Side-chain preferences of a nanobody against a bacterial HTH cro/C1-type domain-containing protein

A surface that mixes hydrophobic side chains, charged groups and exposed backbone poses a chemical problem: a binder has to cover the nonpolar parts while replacing the hydrogen bonds that the polar parts make with water. The site examined here, on a bacterial HTH cro/C1-type domain-containing protein, presented such a mixture across its helices and loops.

Target sequence: MSNSSTTTDADRIDPIHPGEVLMEDFIEGFGITQNKLATAIGVPPRRINEIVHGKRGITADTAVRLAKYFGTSAELWMNLQSHYELRLERRALREQLESIVPLQSVA

Starting nanobody sequence: EVQLVESGGGVVQPGRSLRLSCAASGFTFFKYNMHWVRQAPGKGLEWIGNINYDGTTNYNPSLKSLVTISRDDSTNTLYLQMNSLRAEDTAIYYCARELGSRNTTTDIEFLGSWGKGTLVTVSS

Co-folded model of the target and the binder:
Amino acid sequence: MSNSSTTTDADRIDPIHPGEVLMEDFIEGFGITQNKLATAIGVPPRRINEIVHGKRGITADTAVRLAKYFGTSAELWMNLQSHYELRLERRALREQLESIVPLQSVA
Amino acid sequence: EVQLVESGGGVVQPGRSLRLSCAASGFTFFKYNMHWVRQAPGKGLEWIGNINYDGTTNYNPSLKSLVTISRDDSTNTLYLQMNSLRAEDTAIYYCARELGSRNTTTDIEFLGSWGKGTLVTVSS
Repeated sequence: MSNSSTTTDADRIDPIHPGEVLMEDFIEGFGITQNKLATAIGVPPRRINEIVHGKRGITADTAVRLAKYFGTSAELWMNLQSHYELRLERRALREQLESIVPLQSVA
Repeated sequence: EVQLVESGGGVVQPGRSLRLSCAASGFTFFKYNMHWVRQAPGKGLEWIGNINYDGTTNYNPSLKSLVTISRDDSTNTLYLQMNSLRAEDTAIYYCARELGSRNTTTDIEFLGSWGKGTLVTVSS
């Protein structure tokens, strides 16, 4: 008899990669190309392509470059990345986390 | 192509209720947090509230008792119910898709795609 993992309906919703936000809301939203963006912020085009396709995360280096170019905060990009990673990890580690006993406060 | 189309606006009498709809297409609606924002004539944008992908809602404290936001993921539709309308509720009402899914933002900087808006006029 197989043991299936238990997941709430919200837990089954795949988190949105920051690259999807970059592509849909910024690159396409402003009508530019990935190559134009890469050139404008001084990174190889492959870095932008990999981020957009979800194969590479947004680092702080990339975040500050995107923030300057698009006029956002760098924290916007870092928060999108952090939220994505934490949501994936909480889903992947659900059973292991249930085994961790929280440390009680020491008075 | 992300598209958001608001509807349900029009002229209503003070004290009445009105329900606005936002039809979404071109993206996976159930993954996104959605927001309502309004702009009264000659005023800035005012955030009304949101509904997250998990159904959790958050409201502007000044409007909390007057509005209810809901979503129907099977029809890709976002709703705004407004009650006890007043002349100061006259505005263009916009729906907007949140950048990513941050779950707790009132900052309109984090709204990417917007509809064209629907006008609500509260007039006797």

Every structure and binding outcome described here was predicted by computation, and none was measured. Residues are numbered sequentially along each chain, without an antibody numbering scheme, and CDR1 to CDR3 are the nanobody's binding loops. Each round altered the baseline, meaning the best design up to that point, and was compared with it.

Round 1 made the change Lys31Glu in CDR1, and predicted affinity fell. The lysine had rested against target Ile16 and formed a salt bridge with target Glu20. The variant could not be placed reliably on the target, so its contacts were unknown, but reversing the charge probably turned attraction to Glu20 into repulsion. The starting design remained the baseline.

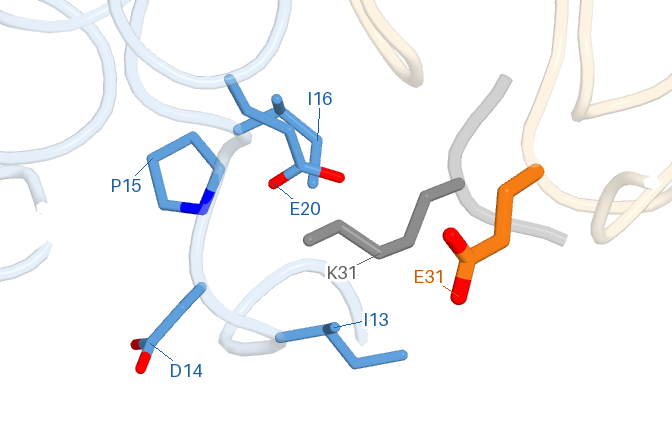
Lys31Glu near target Ile16 and Glu20, with the old side chain in gray, the new one in orange and target residues in blue. Each close-up shows one of several predicted models, with close polar atoms joined by dashes; a bond that most other predictions lack is treated as absent in the text.

With Glu109Gly in CDR3, round 2 saw computed binding go down. The glutamate had hydrogen-bonded to the backbone of target Ser73, in a loop, whereas the variant had no dependable binding geometry. Glycine has no side chain to reach that backbone, which may explain the loss. Glu109 was kept.

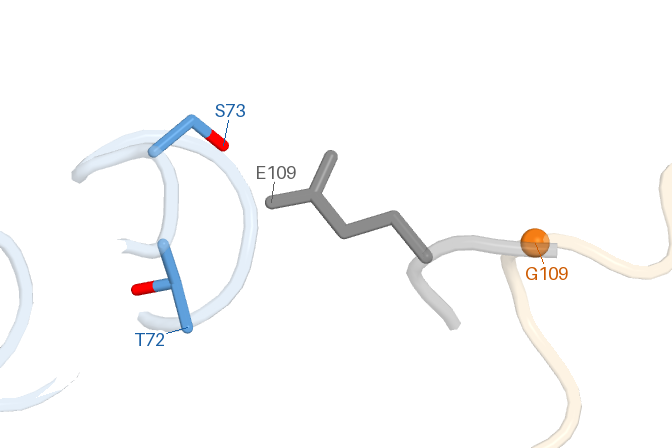
Glu109Gly beside target Thr72 and Ser73.

Round 3 combined Tyr32Leu in CDR1 with Ser101Glu in CDR3, and predicted affinity fell. The tyrosine had lain against target Ile16 and hydrogen-bonded to target Glu20, while the serine had used its backbone to bond to target His83. The new arrangement was uncertain. Losing the tyrosine hydroxyl or adding a charge in CDR3 could each have been costly, but their effects were not separable, and neither change was retained.

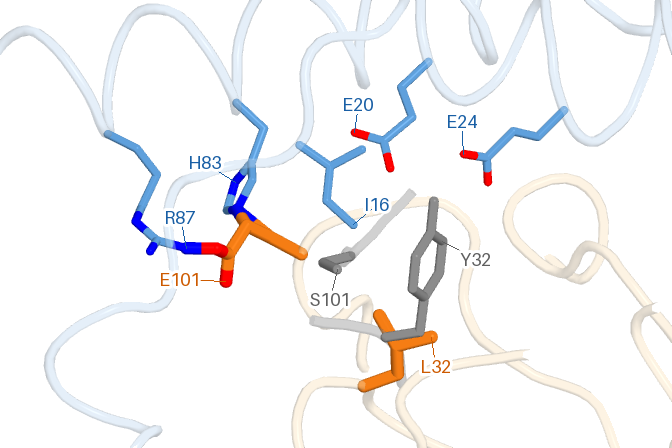
Tyr32Leu and Ser101Glu with target Ile16, Glu20, His83 and Arg87.

Computed binding went down in round 4, which tested Ser101Gly. The serine's hydrogen bond to target His83 came from its backbone, which glycine also has, so that contact did not explain the result, and the variant gave no reliable complex to inspect. Extra flexibility or an unfilled space may have been responsible. The serine stayed.

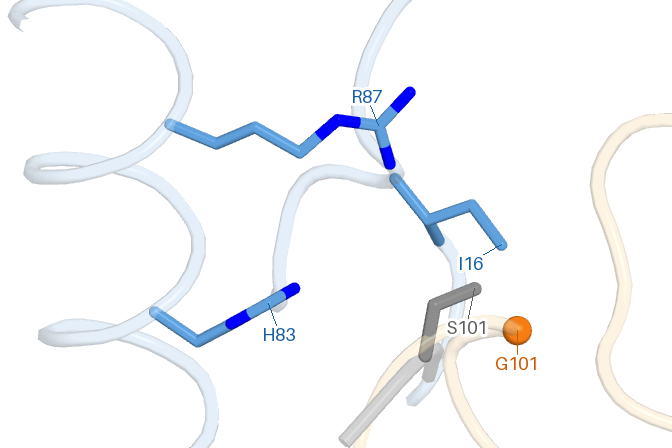
Ser101Gly, laid onto the earlier design's pose, near target Ile16, His83 and Arg87.

In round 5, Gly100Leu and Phe110Ala were made together in CDR3, and predicted affinity fell. The glycine had only grazed target Ile16, Val21 and Leu80, and the phenylalanine had sat against target Leu76. How the variant would sit was unresolved. Leucine might have been too large for the available space, or alanine too small to cover Leu76. Both changes were dropped.

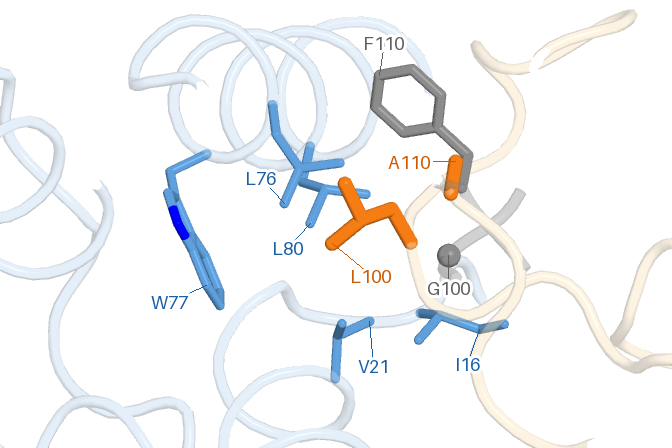
Gly100Leu and Phe110Ala, laid onto the earlier design's pose, with target Ile16, Val21, Leu76 and Leu80.

Asn103Tyr, in CDR3, sent computed binding down in round 6. The asparagine had made only glancing contact with target His83, and the tyrosine variant could not be positioned with confidence. With so little direct contact to lose, the cause was unclear, although the ring may have disturbed the loop's shape. The baseline was unchanged.

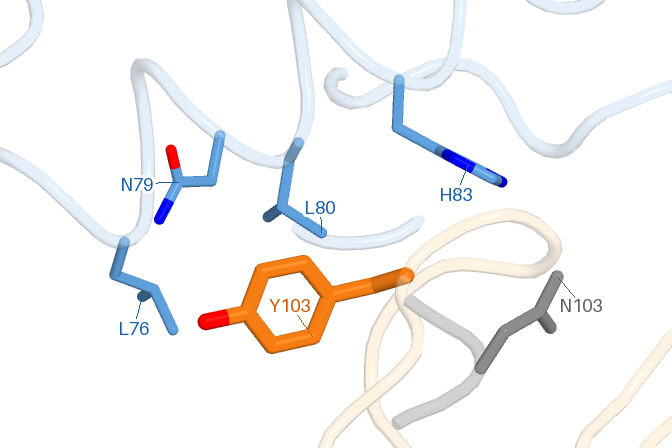
Asn103Tyr, laid onto the earlier design's pose, near target Asn79, Leu80 and His83.

Round 7 introduced Ser101Asn, and predicted affinity rose sharply. In place of the serine's backbone bond to target His83, the asparagine hydrogen-bonded to the backbone of target Asp14 and Ile16, nestled against target Pro15 and Ile16, and also bonded to target Arg87. An amide carries both a donor and an acceptor, so it can pair with the carbonyl and NH groups that a loop leaves exposed. That fit probably accounted for the gain, and the variant became the baseline.

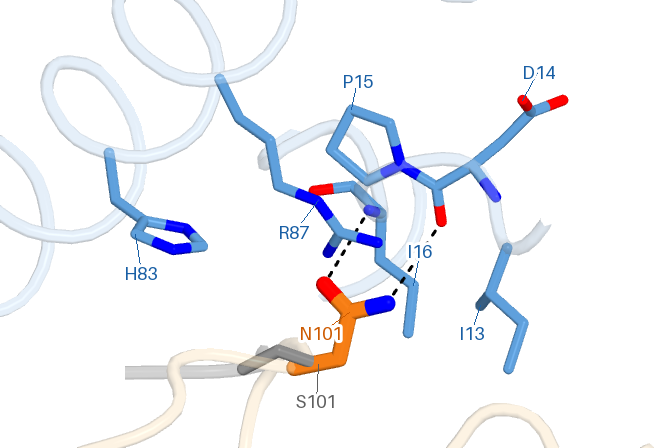
Ser101Asn with target Asp14, Pro15, Ile16, His83 and Arg87.

When Arg97Val was made at the base of CDR3 in round 8, computed binding went down steeply. The arginine had formed salt bridges with target Glu24 and Asp25, and without it no trustworthy complex emerged. A short, uncharged valine presumably left this acidic patch without a partner. Arg97 was retained.

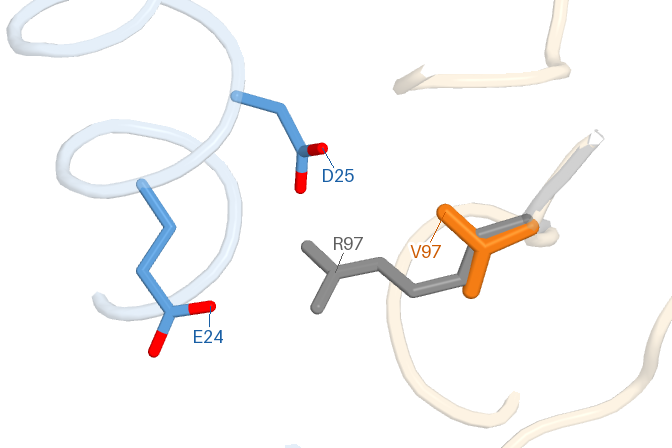
Arg97Val, laid onto the earlier design's pose, beside target Glu24 and Asp25.

Round 9 paired Lys31Arg with Tyr32Arg in CDR1, and predicted affinity rose. In the baseline as it then stood, Lys31 lay against target Ile13, whereas Arg31 lay against target Ile16 and formed a salt bridge with target Glu20. Arg32 kept the tyrosine's contact with Ile16 but lost its hydrogen bond to Glu20. Arginine plausibly suited this spot because its hydrocarbon stem can cover an isoleucine while its charged tip approaches a nearby acid. Neither change was tested alone, so the credit belonged to the pair, and both were carried forward.

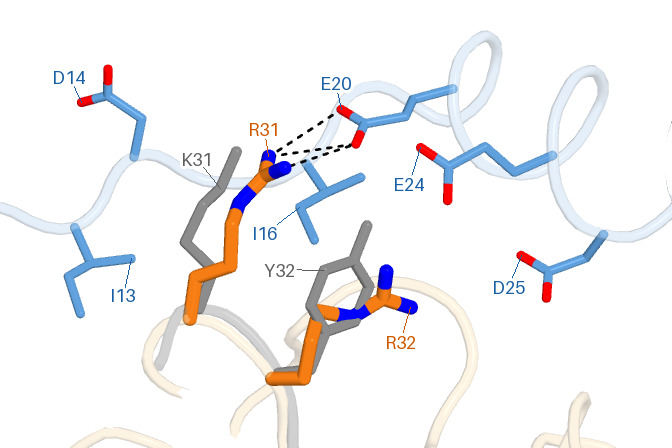
Lys31Arg and Tyr32Arg with target Ile13, Ile16 and Glu20.

Predicted affinity fell a long way with Leu99Ile, the CDR3 change of round 10. The leucine had fitted among target Val21, Asp25, Phe26 and Leu76, on a largely hydrophobic surface formed by helices. The isoleucine variant had no well-defined placement. Since the two residues are isomers, shape was the likely cause: isoleucine branches closer to the backbone and may not have fitted the same space. The leucine stayed.

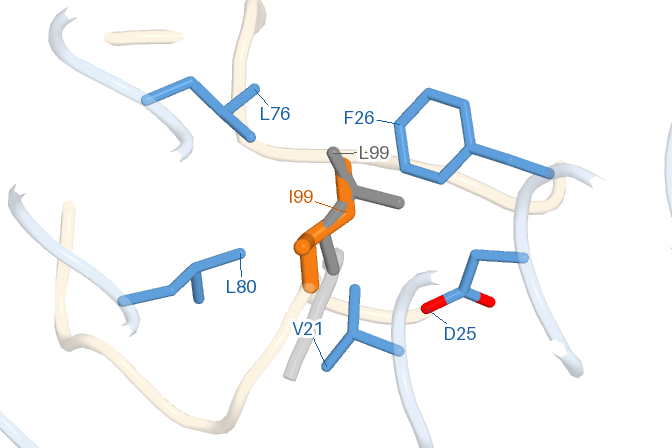
Leu99Ile among target Val21, Asp25, Phe26 and Leu76.

Round 11 tested Glu109Asn, and computed binding went down. By this stage the glutamate hydrogen-bonded to both the backbone and the side chain of target Ser73 and leaned on target Leu76. Asparagine made no persistent contact with the target. Although polar, it is shorter and uncharged, and it apparently could not span the gap. The change was discarded.

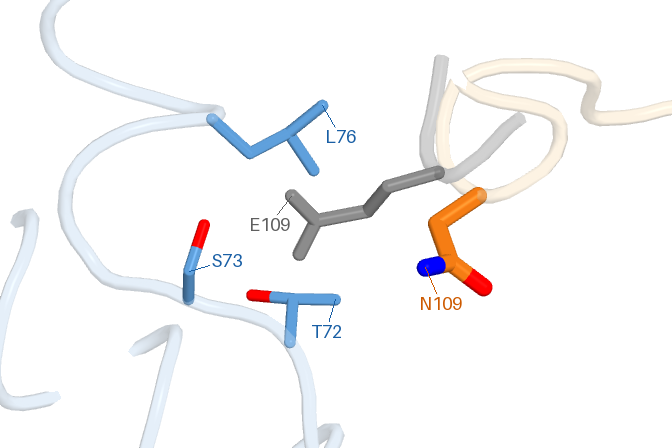
Glu109Asn near target Thr72, Ser73 and Leu76.

Phe30Ser in CDR1 left predicted affinity about the same in round 12. The phenylalanine ring had covered target Ile13, which the serine merely brushed. This suggested that the contact contributed little, despite joining hydrophobic side chains. With no clear gain, the baseline kept Phe30.

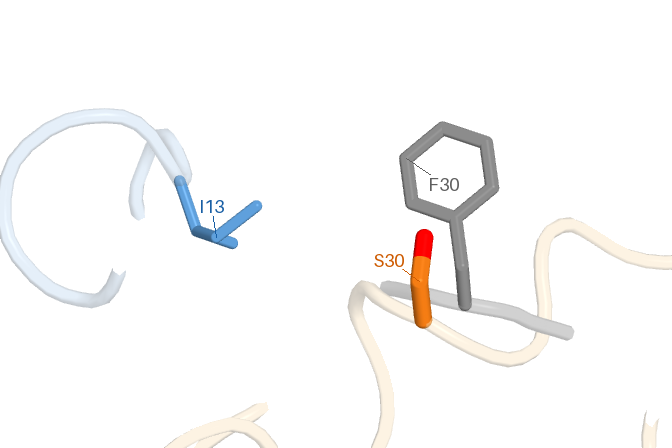
Phe30Ser beside target Ile13.

In round 13, Arg102Gly in CDR3 made computed binding go up. The arginine had rested on target His83, and glycine scarcely reached it, so direct contacts did not explain the improvement. Glycine may have let the loop bend more easily next to Asn101, or removing a long, charged side chain may have relieved an unfavorable interaction. Gly102 entered the baseline.

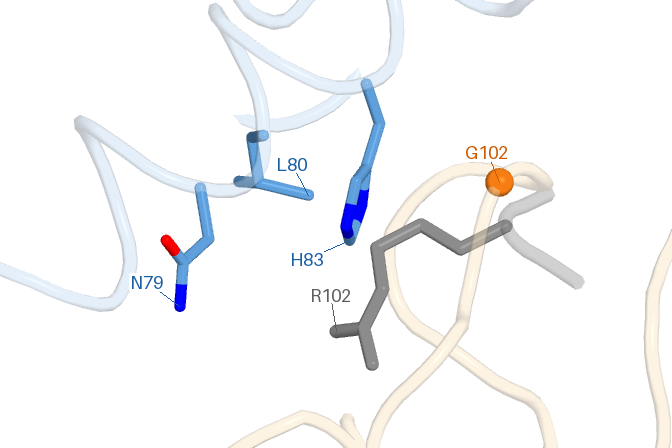
Arg102Gly with target Asn79, Leu80 and His83.

Round 14 made the change Glu109Asp, and predicted affinity fell. Glutamate had hydrogen-bonded to the backbone and side chain of target Ser73 while pressing against that residue and target Leu76. Aspartate retained only a faint contact with Leu76. It has the same charge but one fewer methylene group, which pointed to reach as the requirement, in agreement with the glycine and asparagine variants. Glu109 remained.

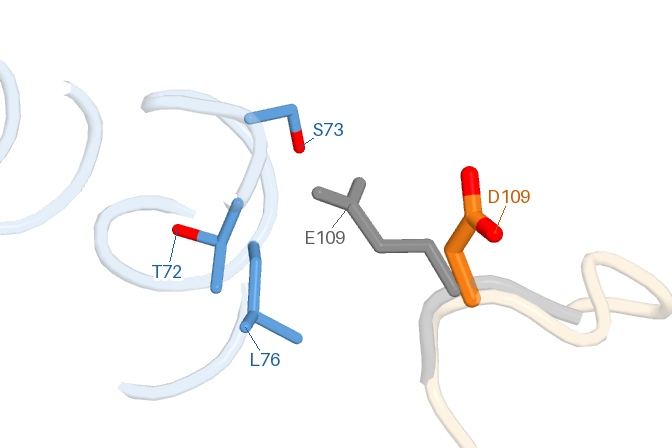
Glu109Asp near target Thr72, Ser73 and Leu76.

Phe30Ser was tried again in round 15, now alongside Gly102, and computed binding was essentially unchanged. Close contact with target Ile13 once more gave way to a light touch. The ring therefore seemed dispensable in both backgrounds, although the baseline again retained it.

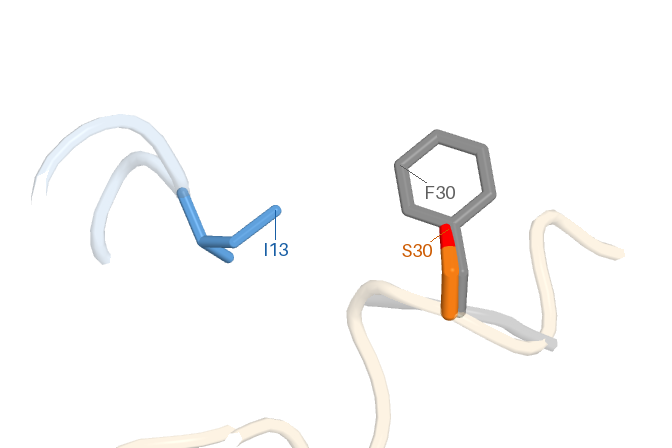
Phe30Ser and target Ile13.

With Asn101His in round 16, predicted affinity fell sharply. The asparagine had hydrogen-bonded to the backbone of target Asp14 and Ile16 and lain against target Pro15 and Ile16. Histidine still touched Ile16 and made a hydrogen bond to target Arg87, but the backbone bonds and the Pro15 contact were gone. Its larger ring probably could not present a donor and acceptor in the amide's geometry, and the bond to Arg87 did not appear to compensate. Asn101 was kept.

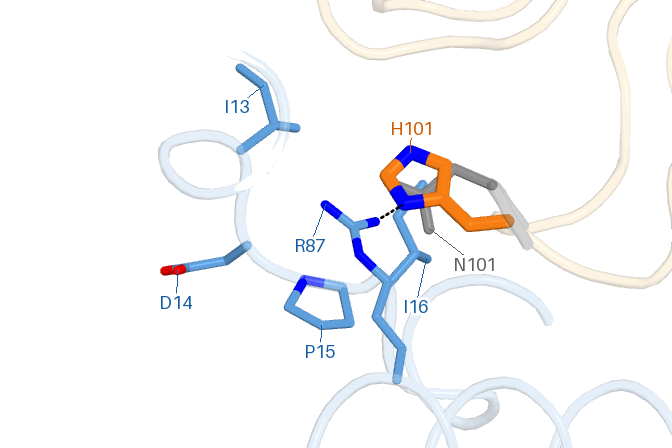
Asn101His with target Asp14, Pro15, Ile16 and Arg87.

Computed binding held roughly steady in round 17, which tested Tyr53Phe in CDR2. Both rings sat against target Ala10, Ile13 and Arg87, and only the tyrosine's hydrogen bond to Arg87 was lost. That bond seemed to add little, perhaps because water could serve the arginine equally well. The baseline kept its tyrosine.

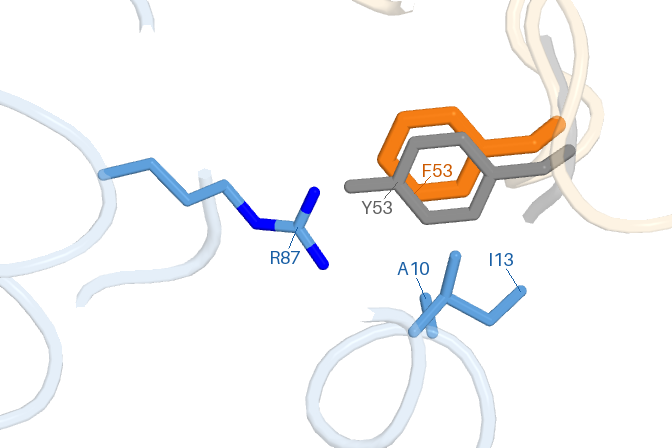
Tyr53Phe among target Ala10, Ile13 and Arg87.

Round 18 introduced Asn101Thr, and predicted affinity fell. Threonine preserved the close fit against target Pro15 and Ile16 but lost the hydrogen bonds to the backbone of target Asp14 and Ile16. Elsewhere, nanobody Arg31 lost its contact with Ile16. As with histidine, touching the target loop appeared to be no substitute for bonding to it, and the change was not adopted.

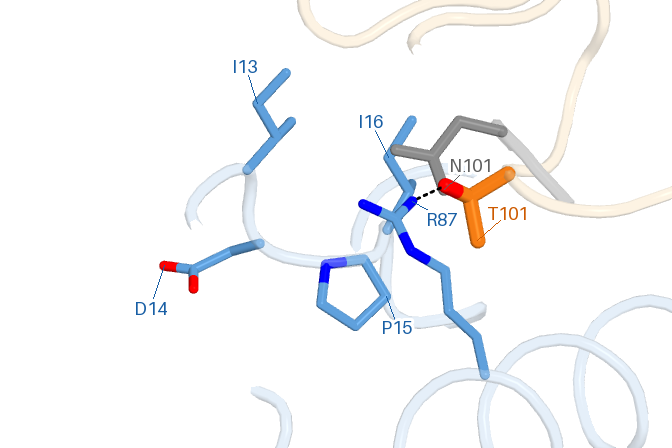
Asn101Thr beside target Asp14, Pro15 and Ile16.

The best design overall was the baseline set in round 13, carrying Lys31Arg, Tyr32Arg, Ser101Asn and Arg102Gly. Its predicted affinity was far above that of the start, and its interface was modelled with confidence.

Final nanobody sequence: EVQLVESGGGVVQPGRSLRLSCAASGFTFFRRNMHWVRQAPGKGLEWIGNINYDGTTNYNPSLKSLVTISRDDSTNTLYLQMNSLRAEDTAIYYCARELGNGNTTTDIEFLGSWGKGTLVTVSS

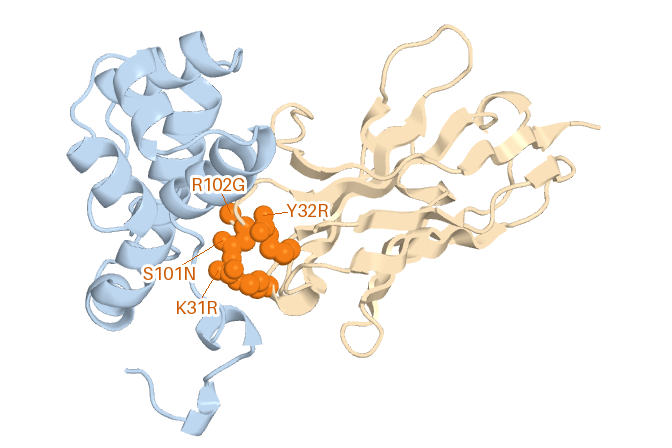
The whole final complex, with the target in pale blue, the nanobody in pale orange and the side chains that differ from the start as orange spheres.

Taken together, the predictions favored an interface carried mainly by CDR3. They called for asparagine at nanobody position 101 to pair with the backbone of target Asp14 and Ile16, leucine at 99 to fit among target Val21, Phe26 and Leu76, and arginine at 97 to meet the target's acidic patch around Asp25. At 109 they favored glutamate, apparently for its reach to target Ser73, and at 102 glycine over arginine. In CDR1, arginines at 31 and 32 were preferred as a pair near target Ile16 and Glu20. Nanobody Phe110 lay against target Leu76 and Asn79, although its contribution was never isolated, while the ring of Phe30 and the hydroxyl of Tyr53 appeared optional.

The predictions disfavored a negative charge at nanobody position 31, valine at 97, tyrosine at 103 and every alternative to asparagine tried at 101. They also warned against assuming that similar residues are interchangeable here: isoleucine at 99 and aspartate at 109 preserved the chemistry but altered shape or length, and both lowered computed binding.